User: The target is a collagen-like protein from Clostridium, possibly a single domain of it: MSFDNYCHHHHDHKPNKCFIPPKIQIPRQSGPMGPKGPKGDKGDPGIPGIPGGLLGFADFYNTTEQKLDHNKPIAFANKGISGGKPIVPNAAYTIFTLQKNAKYLVLFQISANGNTSIGLALNGTLIPSSVVTDTGNTDTIGFSIIETTATNYTLSVINNNNSNLNVKDEPSHLIFLQLA

The starting minibinder is: DEEEEEELEKILEKILEMLKKIKDRKKRKKLLKIIIEIFKEYGFGFGEIIALFAKYFSPEELEEFAEEIQQ

Backbone model:
Amino acid sequence: MSFDNYCHHHHDHKPNKCFIPPKIQIPRQSGPMGPKGPKGDKGDPGIPGIPGGLLGFADFYNTTEQKLDHNKPIAFANKGISGGKPIVPNAAYTIFTLQKNAKYLVLFQISANGNTSIGLALNGTLIPSSVVTDTGNTDTIGFSIIETTATNYTLSVINNNNSNLNVKDEPSHLIFLQLA
Amino acid sequence: DEEEEEELEKILEKILEMLKKIKDRKKRKKLLKIIIEIFKEYGFGFGEIIALFAKYFSPEELEEFAEEIQQ
């Protein structure tokens, strides 16, 4: 049996045996909630910083075919979910301006035909550890921890293959999570 | 705040969908550890993380992850 009146989660199937009403989003009431002053002008103006955590996030995605030569950046021309400190695409949605002196988890999922080699470039310079290769007609998924500086803060997803990259009209995603 | 937290949860769910597609177990585990740390930073408890992960992972996989989620 559980603790006296402080029951556990309703979706809990493990050692916590009490029932707790399923108002889940705000269990962080015990967490710190001090407003952090980061300027979040996308969707939620004046949003305080999230305690201990993400200063920004964005999902950019593609649903159109692209054929890209070696070293050309993939476009993610649809802005999906975003919040916190901004991530600003150029007009073609191929270069993404990040916050300077920051830390990001960057993830990509690319729907493409044929063999792939895809990596991240920071200010146009490929990050070798970010390169992912794949075979066949499957999604190519990669992720890296990226640290920006005062002078290195624009990100793009690059076709690293010597042959053309054939991006499909199935969804492809570029996701940023700002960690610091 | 609550609207932004809901949007963040949706993007984290998208990442879990991606993670499910990664066949390389070592690569999946590396990304999983990062995502678990993020959930903890946002104050998600063990039960909430397990419930969300249960949409994407088998019970055996959840058992592998439970140790890291509880830390």
């Amino acid at each position: 049996m559980s603790f006296d009146n402080y029951c556990h989660h309703h979706h809990d199937h493990k050692p916590n045996k009490c029932f707790i009403p399923p108002k889940i989003q705000i269990p962080r009431q015990s967490g710190p909630m001090g407003p952090k002053g980061p300027k979040g002008d996308k969707g939620d103006p004046g949003i305080p910083g999230i305690p201990g955590g993400l200063l920004g996030f964005a999902d950019f995605y593609n649903t159109t075919e692209q054929k890209l030569d070696h070293n050309k950046p993939i476009a993610f021309a649809n802005k999906g979910i975003s919040g916190g400190k901004p991530i600003v695409p150029n007009a073609a949605y191929t270069i993404f301006t990040l916050q300077k002196n920051a830390k990001y988890l960057v993830l990509f999922q690319i729907s493409a035909n044929g063999n792939t080699s895809i990596g991240l470039a920071l200010n146009g310079t490929l990050i070798p550890s970010s390169v992912v290769t794949d075979t066949g007609n499957t999604d190519t998924i990669g992720f890296s921890i990226i640290e920006t500086t005062a002078t290195n803060y624009t990100l793009s997803v690059i076709n690293n293959n010597n042959s053309n990259l054939n991006v499909k009209d199935e969804p492809s995603h570029l996701i940023f999570l700002q960690l610091a | 705040d609550e609207e932004e937290e809901e949007e963040l949860e949706k993007i984290l769910e998208k990442i879990l969908e991606m993670l499910k597609k990664i066949k390389d177990r070592k690569k999946r585990k590396k990304l999983l550890k990062i995502i678990i740390e993020i959930f903890k930073e946002y104050g998600f408890g063990f039960g909430e993380i397990i419930a969300l992960f249960a949409k994407y992972f088998s019970p055996e996989e959840l058992e592998e992850f439970a140790e890291e989620i509880q830390q």

Advisor: All structures and binding outcomes here are predictions from modeled interfaces, not measurements.

User: The first trial changes the binder with Ile11Tyr and Phe44Thr. Ile11, in the first helix, rests against the target's Phe57, Ala58, Asp59, Ile175 and Leu177, while Phe44, in a loop, grazes target Gln25. What happens?

Advisor: Computed binding goes down sharply, so the start remains the running best. No reliable pose emerges. Tyrosine may be too bulky for this site, though either change could be responsible.

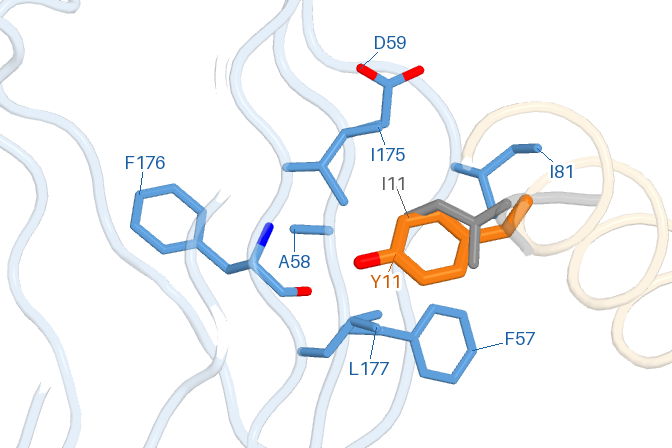
Ile11Tyr overlaid on the earlier pose near target Phe57, Ile175 and Leu177, with the old side chain gray, the new one orange and target residues blue. Each close-up shows one of several predicted models, with close polar atoms joined by dashes; the text follows the consensus of the predictions, so the two can differ.

User: What about Glu7Lys with Ile38Val? Glu7 lies against target Phe57 and Ile81, and Ile38, in the second helix, against target Leu54 and Leu179.

Advisor: The pair outperforms the start in silico and becomes the running best. Lys7 keeps both contacts and adds a hydrogen bond to the target's Ser82 backbone. Val38 sits on target Leu177 and Leu179, and binder Tyr42 now hydrogen-bonds to the target's Gln178 backbone. Lysine's reach and valine's compactness may both favor this shifted pose.

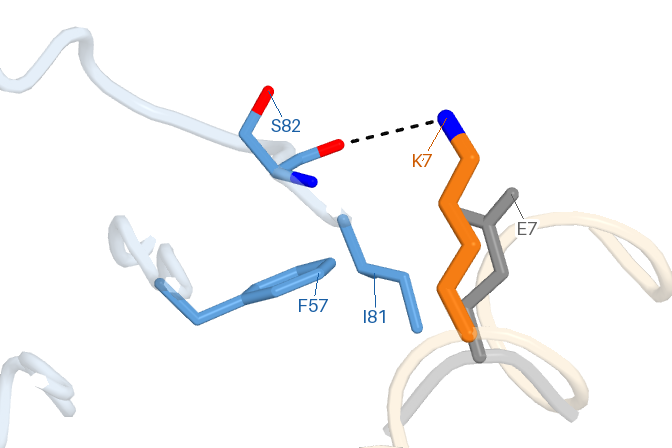
Glu7Lys beside target Phe57, Ile81 and Ser82.

User: Next come Lys14Arg and Gly43Ala. Lys14 touches target His173 and Ile175, and Gly43 skims target Pro48 and Gly49.

Advisor: Computed binding is about level, and neither is kept. Arg14 meets the same partners, and Ala43 has no lasting contact. Either long, basic side chain seems to suit position 14.

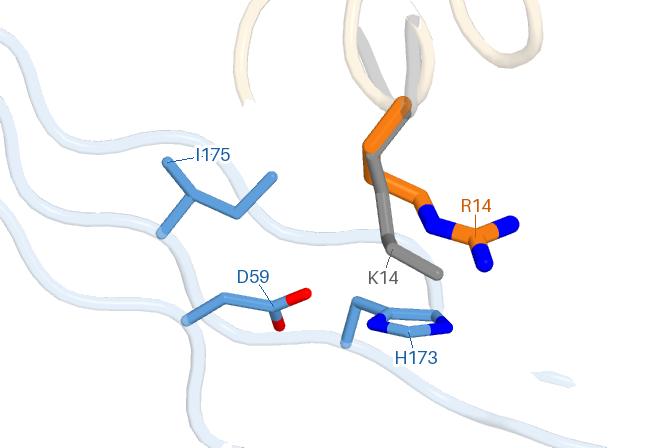
Lys14Arg near target Asp59, His173 and Ile175.

User: And Glu5Asn, Ile15Leu and Leu31Phe? On the target, Glu5 brushes Ile47, Ile15 contacts Leu107 and Ile175, and Leu31 contacts Leu107 and Phe143.

Advisor: This set comes out far behind in the prediction. Asn5 makes no stable contact and Phe31 keeps its partners, but both Leu15 and binder Met18 lose target Ile175. Reshaping two side chains around target Leu107 may spoil a close fit.

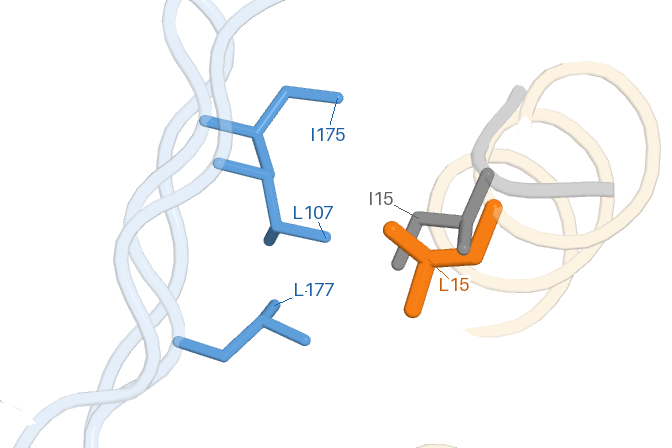
Ile15Leu beside target Leu107, Ile175 and Leu177.

User: How do Ile11Pro, Lys27Tyr and Phe39Leu fare? Ile11 now touches target Phe57 and Ile81. Lys27 lies on target Phe143 and hydrogen-bonds to the Ile141 backbone, while Phe39 grazes target Leu177.

Advisor: They are expected to reduce affinity. Tyr27 meets target Val132, Gly142 and Phe143, bonding to the Phe143 backbone instead, and Leu39 loses touch. Pro11 keeps its partners but may distort the helix, since binder Lys7 and Lys10 both leave target Ile81.

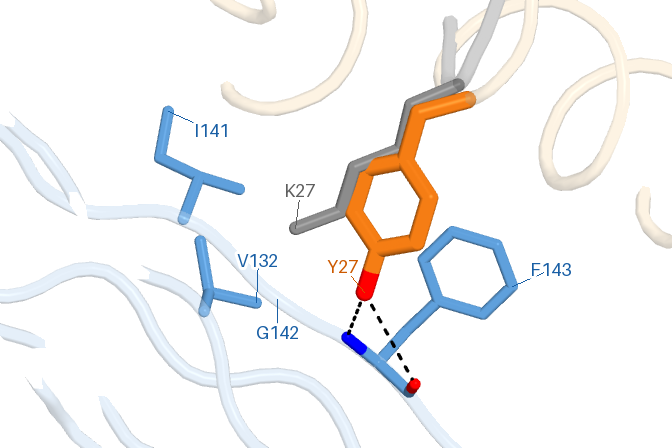
Lys27Tyr near target Val132, Ile141 and Phe143.

User: Suppose the changes are Asp1Gly and Ile34Asp. Asp1 has no regular partner, and Ile34 sits on target Leu105 and Phe143.

Advisor: The variant underperforms badly in silico. Gly1 stays free, while Asp34 lies against target Leu105 and Ile145. Putting a charge on this hydrophobic patch is probably costly, and binder Lys27 and Tyr42 also lose their hydrogen bonds to the target backbone.

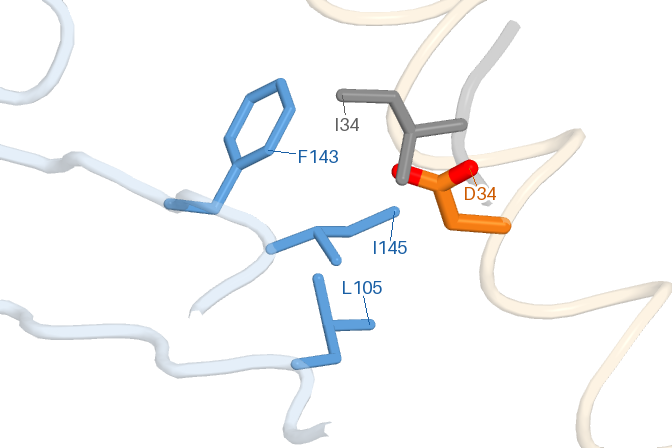
Ile34Asp among target Leu105, Phe143 and Ile145.

User: What of Lys27Glu with Leu31Met? Lys27 bonds to the target's Ile141 backbone and touches Phe143, and Leu31 rests on target Leu107 and Phe143.

Advisor: Computed binding goes down. Met31 retains both partners, but Glu27 only brushes target Phe143. Glutamate cannot donate a hydrogen bond to a backbone carbonyl as lysine can, which may explain part of the drop.

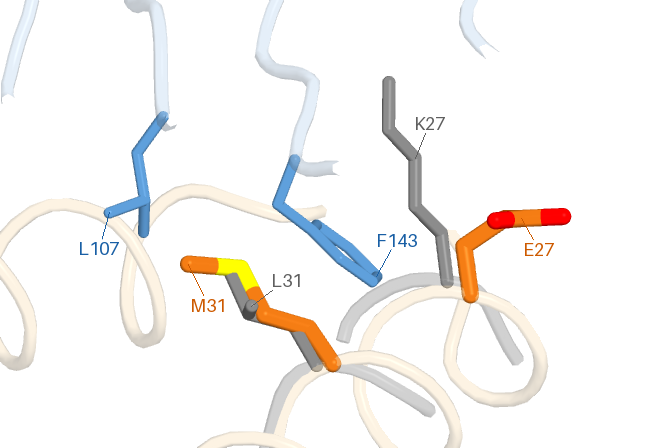
Leu31Met and Lys27Glu near target Leu107 and Phe143.

User: Another trial combines Asp1Gln, Glu2Asp and Ile11Val. The first two residues make no consistent contact, and Ile11 meets target Phe57 and Ile81.

Advisor: The prediction is roughly a tie, so the running best stands. Gln1 and Asp2 remain free, and Val11 keeps both partners. Being branched and hydrophobic, valine seems an adequate stand-in for isoleucine.

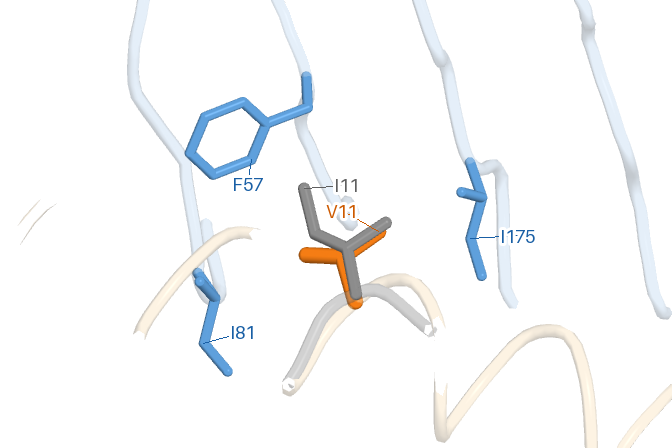
Ile11Val near target Phe57, Ile81 and Ile175.

User: What if Lys14Arg comes with Lys21Phe? Lys14 lies along target His173 and Ile175. Lys21 forms a salt bridge with target Asp139 and touches Ile141.

Advisor: That pair comes out behind in the prediction. Arg14 adds a hydrogen bond to target His173, but Phe21 loses the salt bridge and hardly reaches Ile141. Since Arg14 is tolerated in an earlier trial, the missing charge pair is the likelier cause.

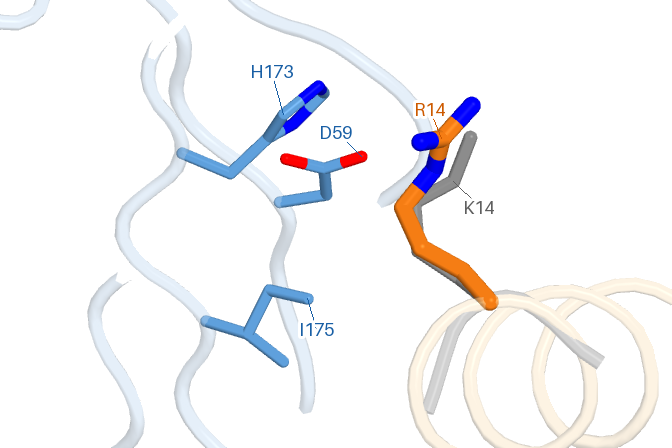
Lys14Arg beside target Asp59, His173 and Ile175.

User: Consider Leu31Ala, Ile35Thr and Phe39Leu, all in the second helix. Leu31 contacts target Leu107 and Phe143, Ile35 grazes target Leu105 and Leu177, and Phe39 also grazes Leu177.

Advisor: These are expected to reduce affinity greatly. Ala31 no longer reaches target Leu107, Thr35 and Leu39 lose Leu177, and binder Lys27 lets go of the target. Shrinking three hydrophobic side chains probably loosens the interface, and perhaps the binder's own core.

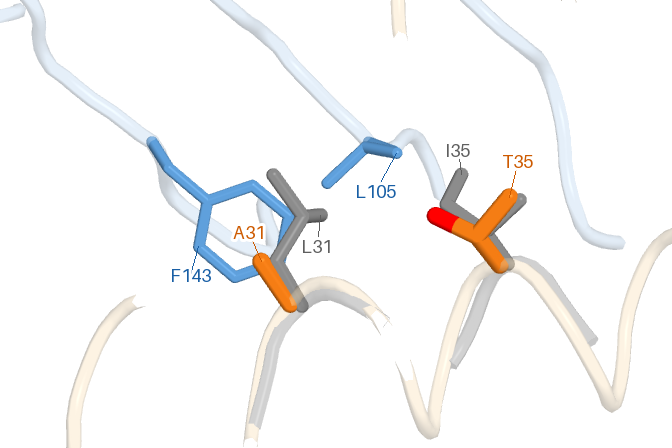
Leu31Ala and Ile35Thr near target Leu105 and Phe143.

User: How about Ile15Val, Lys27Arg and Glu41Ala? Ile15 touches target Leu107 and Ile175. Lys27 meets target Phe143 and the Ile141 backbone, and Glu41 skims target Gly49 and Ile50.

Advisor: Together they are expected to enhance affinity, and all three enter the running best. Val15 keeps both partners, Arg27 preserves the backbone hydrogen bond while reaching target Val132, and Ala41 brushes target Pro51, Leu55 and Leu179. Binder Ile11, Leu12 and Met18 gain hydrophobic contacts, suggesting a snugger first helix, though no single change can be credited.

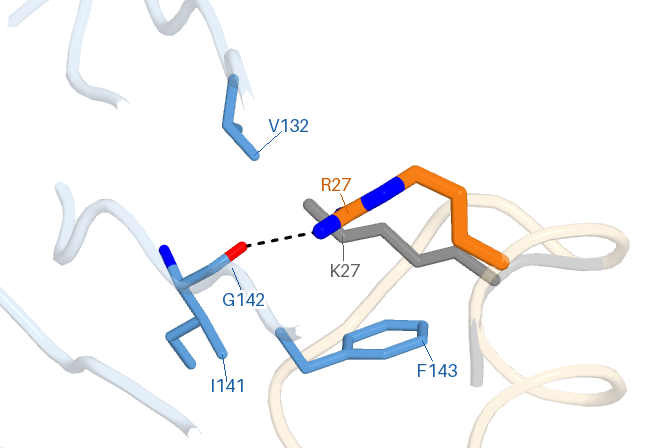
Lys27Arg near target Val132, Ile141 and Phe143.

User: Then Asp1Gly and Glu4Ala? Asp1 is unengaged, while Glu4 touches target Phe57 and hydrogen-bonds to the Gly84 backbone.

Advisor: Computed binding hardly moves, and the pair is dropped. Gly1 grazes target Pro51, and Ala4 loses the hydrogen bond and only skims Phe57. That bond, at the interface's edge, apparently contributes little.

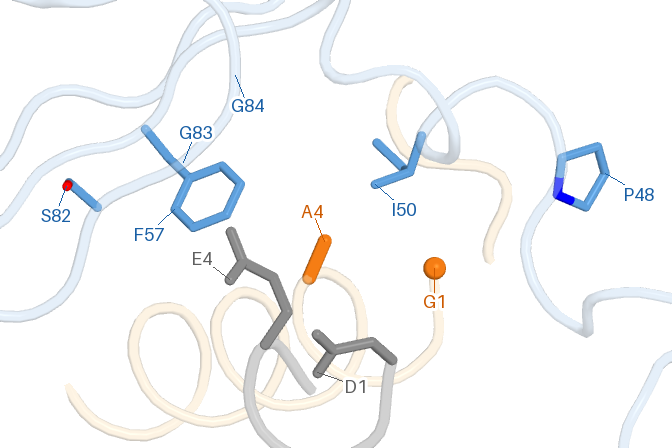
Glu4Ala and Asp1Gly near target Ile50, Phe57 and Gly84.

User: What do Leu8Phe and Met18Pro do? Leu8 contacts target Phe57, and Met18 spans target Leu107, Gln109, His173 and Ile175.

Advisor: The result underperforms in silico by a wide margin. Phe8 still meets target Phe57, but Pro18 touches only target Leu107 and Ile141, and binder Lys14 loses target His173 and Ile175. Proline lacks methionine's reach and probably disrupts the helix.

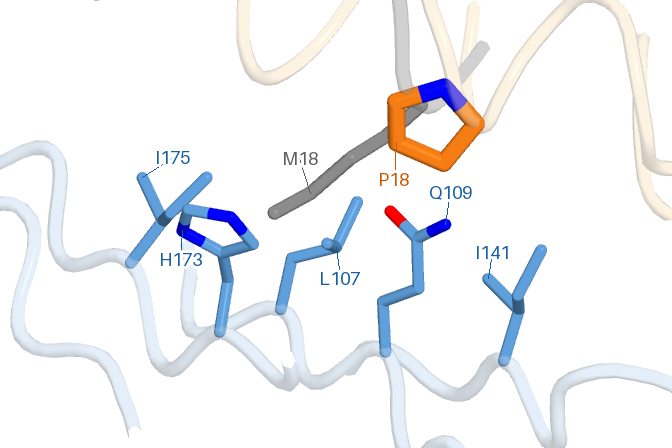
Met18Pro near target Leu107, Gln109, His173 and Ile175.

User: And Glu5Arg with Ile11Val? Glu5 has no steady partner, and Ile11 now covers target Phe57, Ala58, Asp59, Ile175 and Leu177.

Advisor: They perform about as well as the running best in silico and are not adopted. Arg5 reaches target Ile47, while Val11 touches just target Phe57 and Ile81. Valine again appears sufficient, despite its smaller footprint.

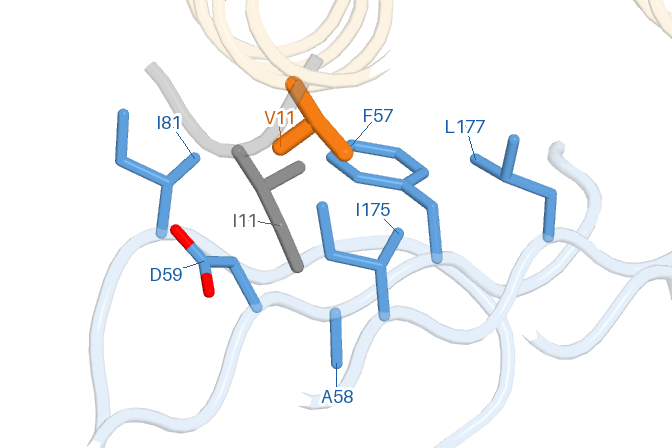
Ile11Val near target Phe57, Ile81, Ile175 and Leu177.

User: Take Asp1Val, Lys7Met and Arg27Leu. Asp1 is free, Lys7 lies on target Phe57 and Ile81, and Arg27 touches target Val132 and bonds to the Ile141 backbone.

Advisor: Computed binding goes down steeply. Val1 stays free and Met7 keeps both partners, while Leu27 rests on target Phe143 without a hydrogen bond. Losing that anchor plausibly hurts, although losing the charge at position 7 may matter too.

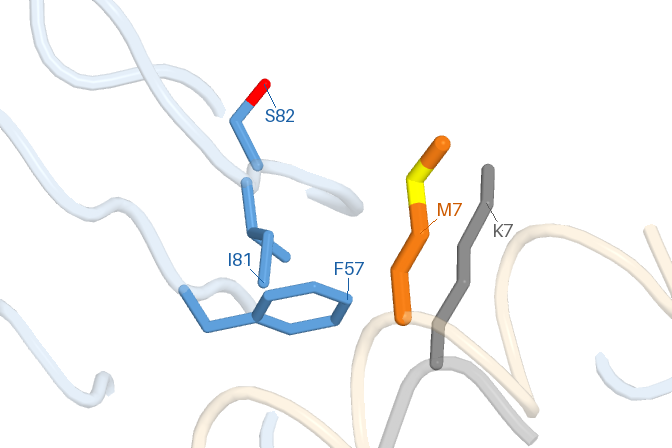
Lys7Met beside target Phe57, Ile81 and Ser82.

User: What if Asp1Gly and Glu4Ala are joined by Gly45Ser? Of these, only Glu4 engages the target, at Phe57 and the Gly84 backbone.

Advisor: Predicted affinity is essentially unchanged, so nothing is carried forward. Ala4 just brushes target Phe57, and Gly1 and Ser45 find no lasting partner. These peripheral positions seem permissive.

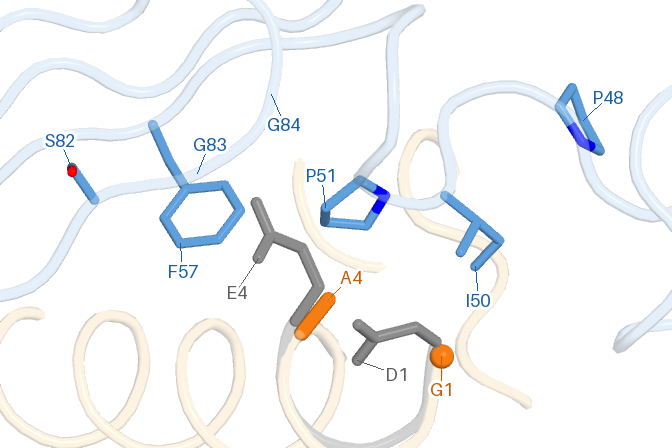
Glu4Ala and Asp1Gly near target Pro51, Phe57 and Gly84.

User: How do Glu4Arg, Lys10Arg and Ala41Ser compare? Glu4 meets target Phe57 and Gly84, Lys10 touches target Ile81, and Ala41 grazes target Pro51, Leu55 and Leu179.

Advisor: They come out about even in the prediction, and the running best holds. Arg4 keeps target Phe57 without the hydrogen bond, Arg10 keeps Ile81, and Ser41 skims target Gly52 and Gly53. New contacts from binder Leu8 and Glu9 to target Ile26 may offset those lost at Leu177.

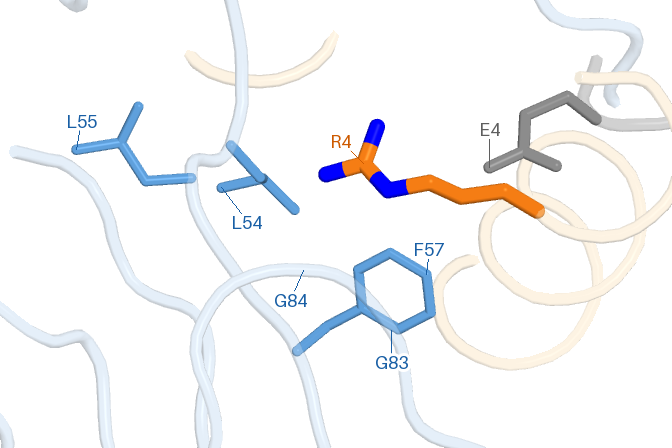
Glu4Arg near target Leu54, Phe57 and Gly84.

User: What about Ile11Trp and Val38Tyr? Ile11 covers target Phe57, Ala58, Asp59, Ile175 and Leu177, and Val38 sits on target Leu105, Leu177 and Leu179.

Advisor: The design falls far behind in the prediction. Trp11 adds a hydrogen bond to the target's Ala58 backbone, but Tyr38 loses target Leu105, and binder Glu4, Leu12 and Lys14 each lose a contact. The large rings probably crowd out their neighbors' packing.

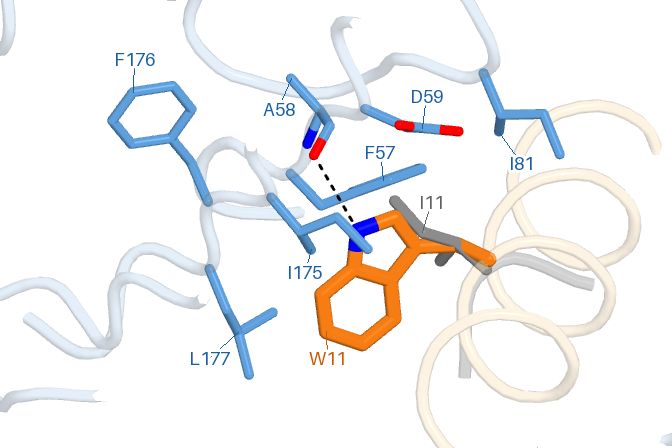
Ile11Trp near target Phe57, Ala58, Ile175 and Leu177.

User: Which design is best overall, and what does this target want?

Advisor: The best carries Glu7Lys, Ile15Val, Lys27Arg, Ile38Val and Glu41Ala, and it outperforms the start in silico with a confidently modeled interface: DEEEEEKLEKILEKVLEMLKKIKDRKRRKKLLKIIIEVFKAYGFGFGEIIALFAKYFSPEELEEFAEEIQQ

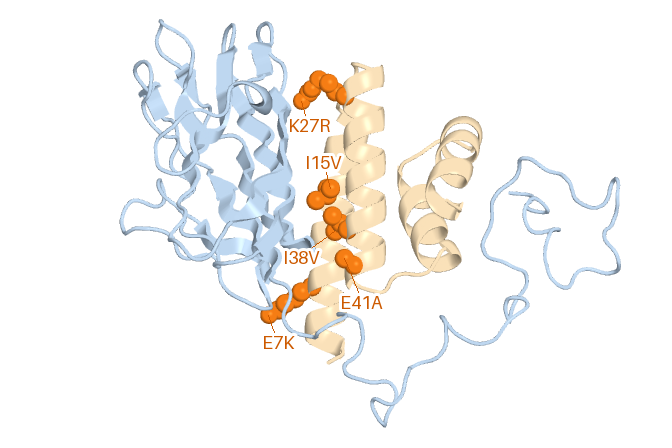
The final complex, with the target pale blue, the binder pale orange and side chains that differ from the start as orange spheres.

The predictions favor two helices laying modest hydrophobic side chains across the target's strands, around Phe57, Leu105, Leu107, Phe143, Ile175 and Leu177. On the binder, that means isoleucine or valine at 11, valine at 15 and 38, methionine at 18, leucine at 31 and isoleucine at 34, with Tyr42 hydrogen-bonding to the target backbone.

At the rim, they favor long, basic binder residues: Lys7 over target Phe57 and Ile81, Lys21 paired with target Asp139, and arginine or lysine at 27 bonding to the target's Ile141 backbone. Binder positions 1, 4 and 45 look forgiving.

Because changes come in groups, individual effects are inferred. Still, the predictions argue against aromatic rings at 11, 31 or 38, alanine at 31, proline in the first helix, an acid at 34, and removing the positive charge at 21 or 27.